The target is the flagellar export chaperone FliS from Micrococcales: MSASPARLLVMLYDRLLLDLARAQTAQQSESWEVARENLLHAQDIIGELAGSLNVDAWDGAQNLLGIYNYTGTALMNANIYRNVELTRECITILEPLRQSWHDAAAQPLASAPIGHLGTLA

The starting binder was a nanobody, numbered sequentially along its chain rather than by an antibody scheme: QVQLQESGGGLEQPGGSLRLSCATSGVISRFAFMGWYRQAPGKQRELVATFTRRGIIFYADFVEGRFTISRDNAKNTVYLQMNGLRPEDTAVYYCHAPRDLFVDSPDNQYWGQGTQVTVSS

The site was largely helical, with a nonpolar stretch (Leu8, Leu9, Met11, Leu12) and a more polar one (His41, Asp44, Glu48). The nanobody's CDR1 rested on target Leu8 and Leu12, CDR2 reached from Met11 and Arg15 across to Glu48, and CDR3 ran from Pro5 toward Ser52 and Trp58. All structures and binding effects here were computed, and none was measured. Each variant was built on the current lead and compared with it, and replacements always refer to the nanobody.

The first variant, P98V/D100N/F102M in CDR3, was expected to enhance affinity and became the current lead. Val98 lay against target Leu8, as proline had, while Asn100 removed a charge at the edge of the interface. Met102 kept the phenylalanine's contacts with target Leu53, Trp58 and Trp101 but lost Leu9, Ser52 and Leu64. A flexible side chain may suit this hydrophobic patch, although the contacts offered no clear reason for the gain.

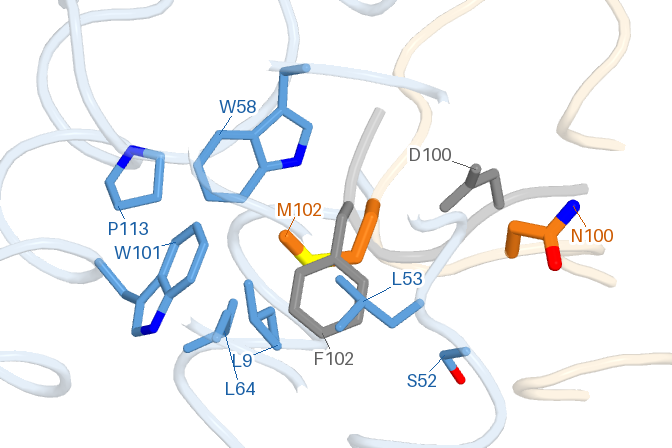
F102M and D100N near target Leu53, Trp58 and Trp101, with old side chains in gray, new ones in orange and target residues in blue. The close-ups each come from a single predicted structure, whose polar contacts are dashed; the text follows the consensus of the predictions, so the two can differ.

F33W/F58W was predicted to be strongly deleterious. In CDR1, Trp33 met target Leu8 and Leu12, and in CDR2, Trp58 met target Met11, Leu12 and Arg15, just as the phenylalanines had. The unchanged partners left the loss unexplained, though the larger rings may have fitted poorly against the helix.

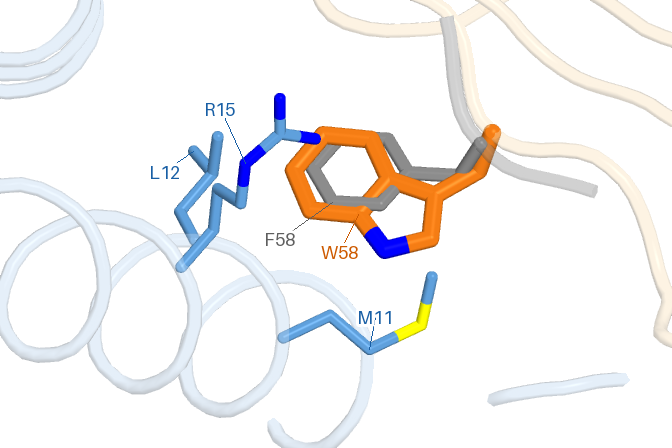
F58W beside target Met11, Leu12 and Arg15.

For I56E/L101P, a large reduction in affinity was expected. Ile56 in CDR2 had rested on target Asp44 and Ile45, whereas glutamate formed a salt bridge with Arg15 and a hydrogen bond to His41. In CDR3, Pro101 kept target Leu9 but lost Ser52. The new polar bonds may not have repaid the lost packing, and proline also constrains a loop and removes a backbone NH.

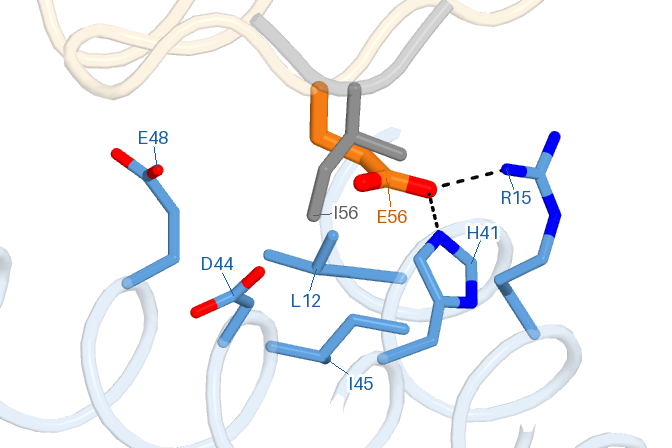
I56E among target Arg15, His41, Asp44 and Ile45.

The CDR2 pair T52H/R53M was expected to reduce affinity sharply. Thr52 had hydrogen-bonded to target Glu48; histidine touched Glu48 and Leu12 without making that bond. Met53, like the arginine before it, only grazed the target. Neighboring Arg54 also lost its backbone hydrogen bond to Glu48, suggesting that the loop no longer sat properly around this carboxylate.

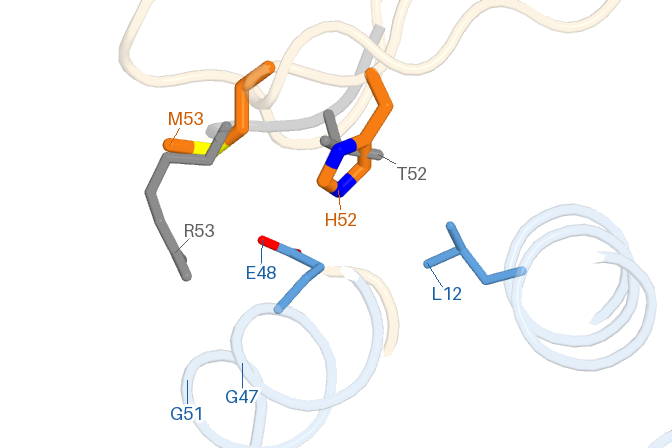
T52H and R53M near target Leu12, Glu48 and Gly51.

F58Y/D104E was predicted to be deleterious. Tyrosine adds only a hydroxyl, yet Tyr58 retained target Met11 while losing Leu12 and Arg15. Glu104 in CDR3 brushed target Pro5, where aspartate had made no lasting contact. The ring seemed the likelier cause, since a hydroxyl is hard to accommodate against a largely nonpolar surface.

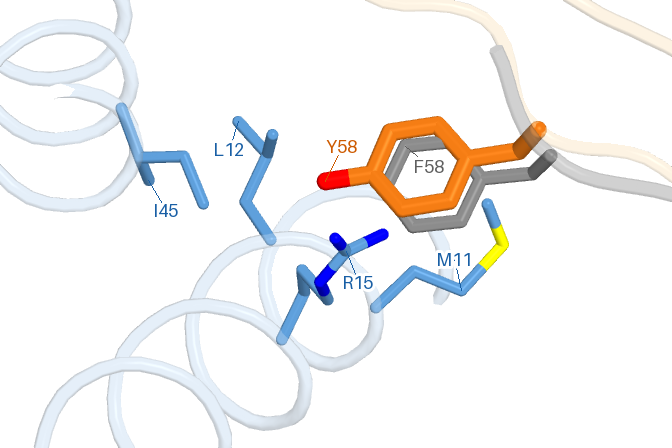
F58Y with target Met11, Leu12 and Arg15.

With F33W/I56T/I57V, affinity was expected to fall substantially. Trp33 again kept target Leu8 and Leu12, and Val57 in CDR2 only skimmed Arg15. Thr56 gave up target Asp44 and Ile45 for a hydrogen bond to His41. Farther away, the nanobody's Val98 and Met102 lost target Leu8 and Trp58, respectively, so the disturbance extended into CDR3.

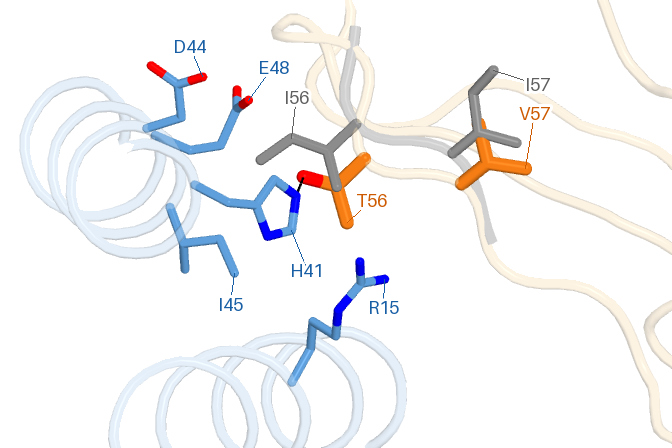
I56T and I57V near target Arg15, His41 and Ile45.

I56R/F58L was predicted to be highly deleterious. Arg56 formed a salt bridge with target Asp44 and a hydrogen bond to His41 but left Ile45. Leu58 reached only Met11 of the phenylalanine's target partners, and the nanobody shifted on the surface. Neither charge at position 56 had now helped, which suggested that nonpolar fit mattered more there than charge pairing.

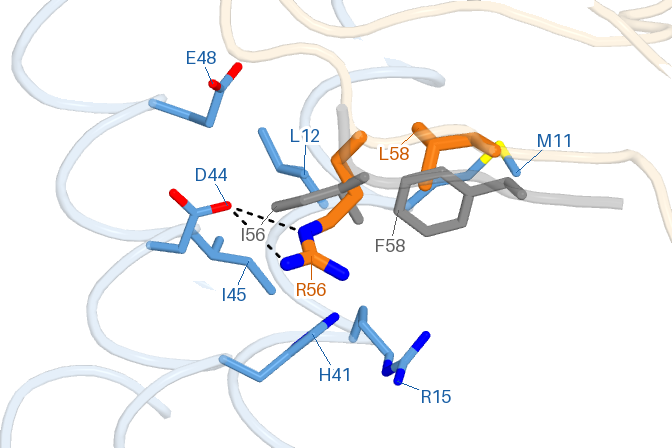
I56R and F58L near target Met11, Arg15, His41 and Asp44.

In CDR3, H96V/L101T was expected to reduce affinity greatly. Leu101 had lain against target Leu9 and Ser52, and His96 had lightly touched Ala3 and Leu8. The binding position moved, leaving the Thr101 backbone bonded to target Arg36 and Val96 grazing Ile80, both outside the original site. Losing the leucine may have removed a hydrophobic anchor.

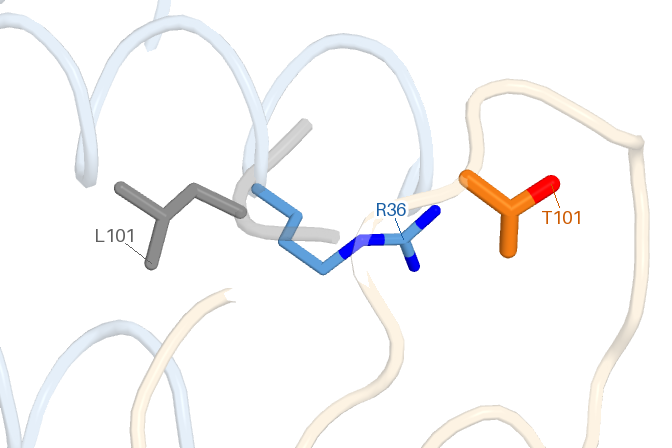
L101T near target Arg36, with the old binder superimposed on the new pose.

A reduction in affinity was expected for R53L/I56Q. Leu53 of the nanobody sat closer to the target than arginine had, touching Gly51 and bonding through its backbone to Glu48. Gln56, however, exchanged target Asp44 and Ile45 for a hydrogen bond to His41, and framework Leu47 lost target Met11. Once more, a polar residue at position 56 accompanied a poorer prediction.

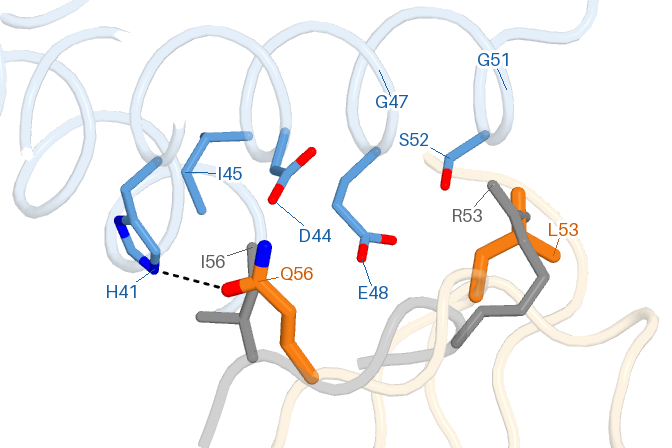
I56Q and R53L near target His41, Ile45, Glu48 and Gly51.

T52K/D104S was predicted to be severely deleterious. Although lysine might seem a natural partner for target Glu48, Lys52 lay against Leu12, Ile45 and Glu48 without a salt bridge or the threonine's hydrogen bond. The nanobody's Arg54 lost its bonds to target Asp44 and Glu48. Position 104 stayed clear of the target, so crowding by the long lysine was the more plausible explanation.

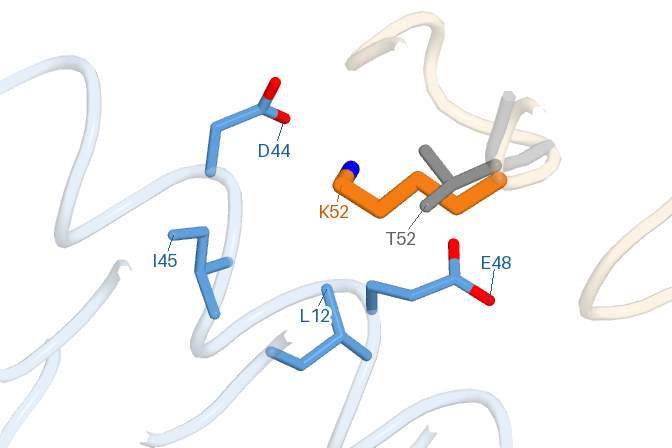
T52K among target Leu12, Ile45 and Glu48.

F31I/V98L was predicted to be neutral, and the current lead was retained. Position 31 in CDR1 made no persistent contact with either side chain. Leu98 kept target Leu8 and also reached Pro5, but the extra nonpolar contact brought no evident benefit in this pairing.

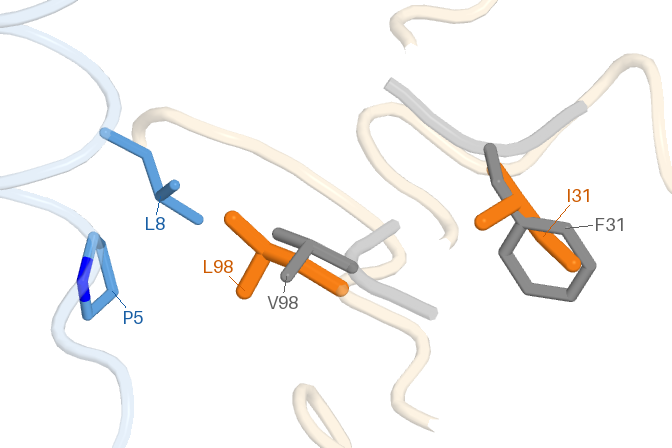
V98L and F31I, shown with target Pro5 and Leu8.

The CDR3 pair V103G/Q109E was predicted to be beneficial and became the current lead. Gln109 had rested on target Pro5, whereas glutamate hydrogen-bonded to Ser4, near the start of a helix, where negative charge is often favorable. Position 103 went from grazing target Pro5 to grazing Asn54, Ala57 and Trp58. Glycine may have let the loop settle differently: the nanobody's Asn100 now packed against target Ser52 and Asn54, although Val98 lost Leu8.

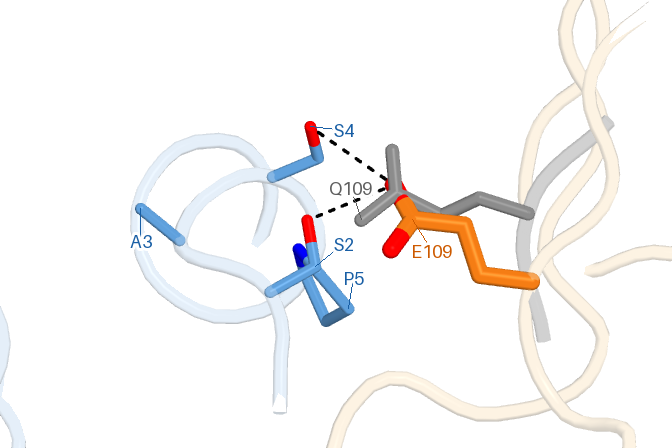
Q109E beside target Ser4 and Pro5.

R54G/N100Y was expected to enhance affinity, and it was carried forward as the current lead. In CDR2, Gly54 gave up the arginine's salt bridge with target Asp44 and its packing on Gly47 and Glu48, but preserved the backbone hydrogen bond to Glu48. In CDR3, Tyr100 added target Leu53 to Ser52 and Asn54, and the backbone of Asp104 gained a bond to target Asn54. The salt bridge thus appeared dispensable, and the ring's broader coverage may have supplied the gain, though the replacements were not separated.

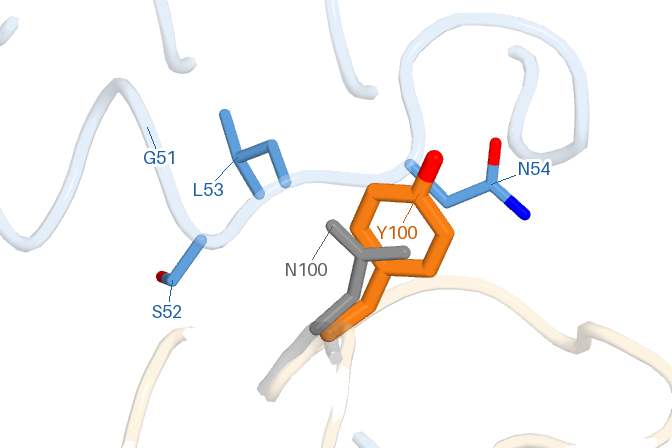
N100Y against target Ser52, Leu53 and Asn54.

Affinity was expected to drop with R53K/I56V/Y100L. In this lead, Arg53 hydrogen-bonded to the backbone of target Gly51, a bond that lysine did not keep. The shorter Val56 lost target Asp44 and Ile45, and Leu100 lost target Leu53. The bond from Asp104 to target Asn54 also disappeared. Each replacement looked conservative or stayed hydrophobic, yet each surrendered an interaction.

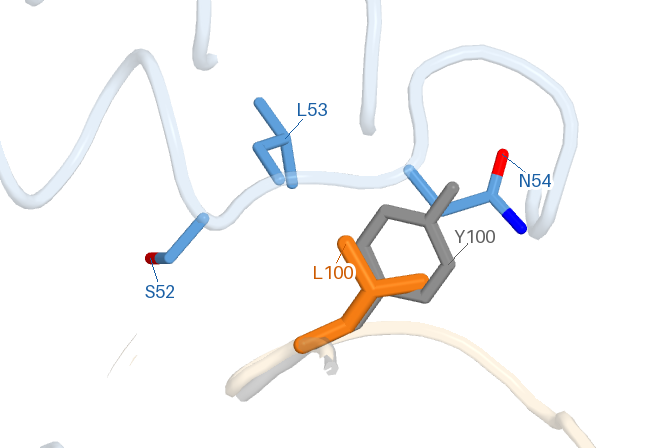
Y100L beside target Ser52, Leu53 and Asn54.

Y100N/L101R was predicted to be strongly deleterious. Asn100 made no stable contact where tyrosine had covered the target loop. Arg101 gained a salt bridge with target Glu48 and further hydrogen bonds, but lost the leucine's packing on Pro5, Leu8 and Ser52 and its backbone-to-backbone bond with Ser52. Since earlier leads had tolerated Asn100, placing a charge beside target Leu9 and Leu12 was probably the larger cost.

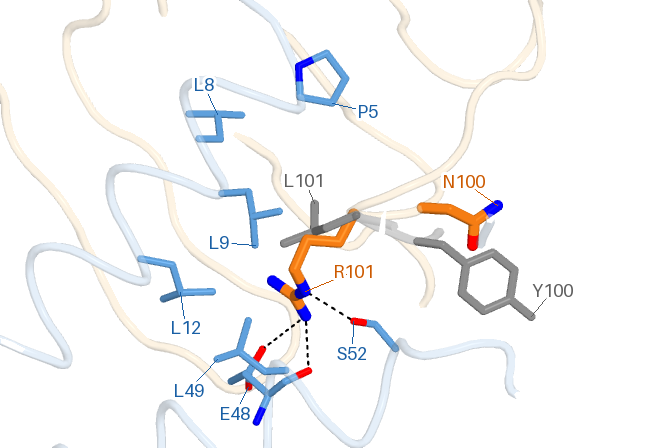
L101R and Y100N near target Leu9, Leu12, Glu48 and Ser52.

T52Y/G54N was expected to reduce affinity severely. Both CDR2 positions lost their hydrogen bonds to target Glu48, and the nanobody adopted a different pose, with Tyr52 against target Gly47 and Asn54 bonded to the Gly47 backbone. As with histidine and lysine, position 52 seemed unable to accommodate a larger side chain while preserving the Glu48 bonds.

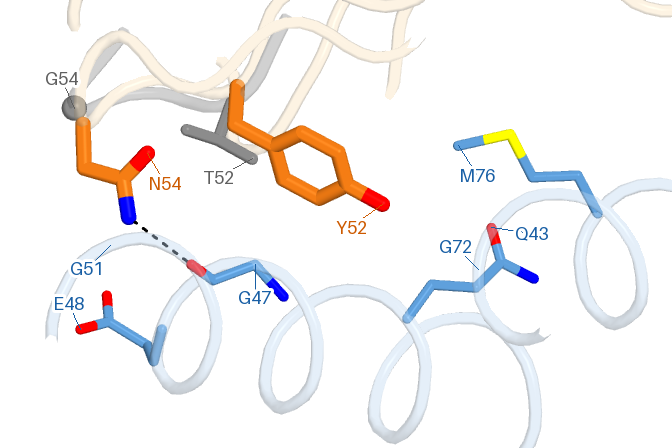
T52Y and G54N near target Gly47 and Glu48, with the old binder superimposed on the new pose.

G54R/G103V/E109Q, which restored starting residues, was predicted to be deleterious. Arg54 recovered its salt bridge with target Asp44, but Gln109 lost the hydrogen bond to Ser4. With Val103 in place, the backbones of the nanobody's Met102 and Asp104 no longer bonded to target Asn54. The restored salt bridge apparently could not offset these CDR3 losses.

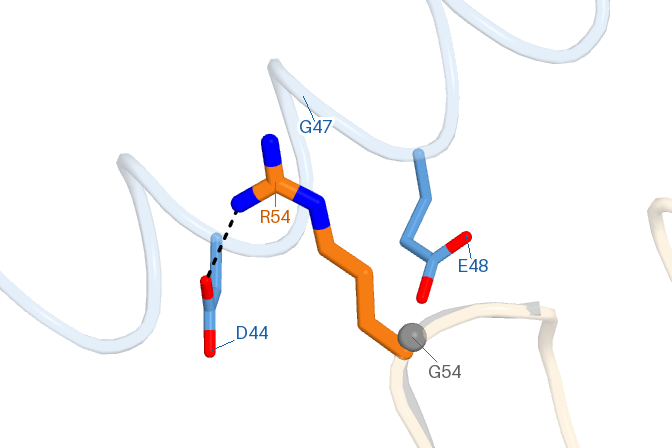
G54R beside target Asp44, Gly47 and Glu48.

The best design overall carried R54G/P98V/D100Y/F102M/V103G/Q109E. It had a confidently modelled interface and was predicted to bind far better than the starting nanobody.

Its sequence was: QVQLQESGGGLEQPGGSLRLSCATSGVISRFAFMGWYRQAPGKQRELVATFTRGGIIFYADFVEGRFTISRDNAKNTVYLQMNGLRPEDTAVYYCHAVRYLMGDSPDNEYWGQGTQVTVSS

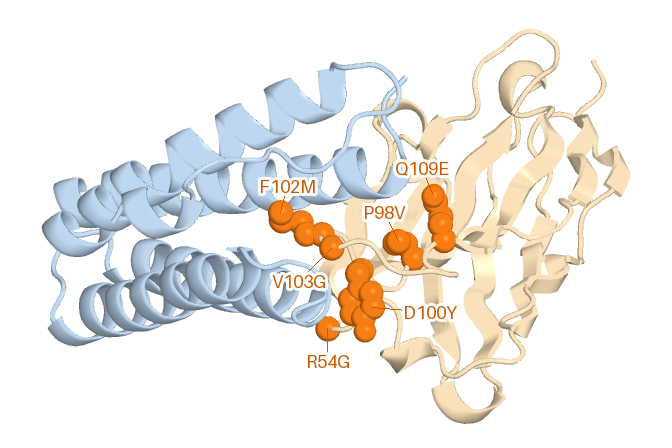
The final complex, with the target in pale blue, the binder in pale orange and side chains that differ from the start as orange spheres.

Taken together, the predictions favored closely fitted nonpolar side chains at the center of this interface. These were Phe33 and Phe58 over target Met11 and Leu12, Ile56 against target Ile45, and Leu101 against target Pro5, Leu8 and Leu9, with Met102 in the patch formed by target Leu53, Trp58 and Trp101. Around this core they favored the small hydroxyl side chain of Thr52 and the backbone of residue 54 bonding to target Glu48, and Arg53 reaching target Gly51. In CDR3 they favored an aromatic Tyr100 over target Leu53, a flexible Gly103 in a loop whose backbone bonded to target Ser52 and Asn54, and an acidic Glu109 at target Ser4.

Because replacements always came in groups, these single-position preferences remained inferences. The predictions disfavored tryptophan at position 33, larger side chains at 52, polar or shorter ones at 56, tryptophan, tyrosine or leucine at 58, and proline or polar residues at 101. Above all, they argued against trading well-fitted hydrophobic packing for a new salt bridge or hydrogen bond.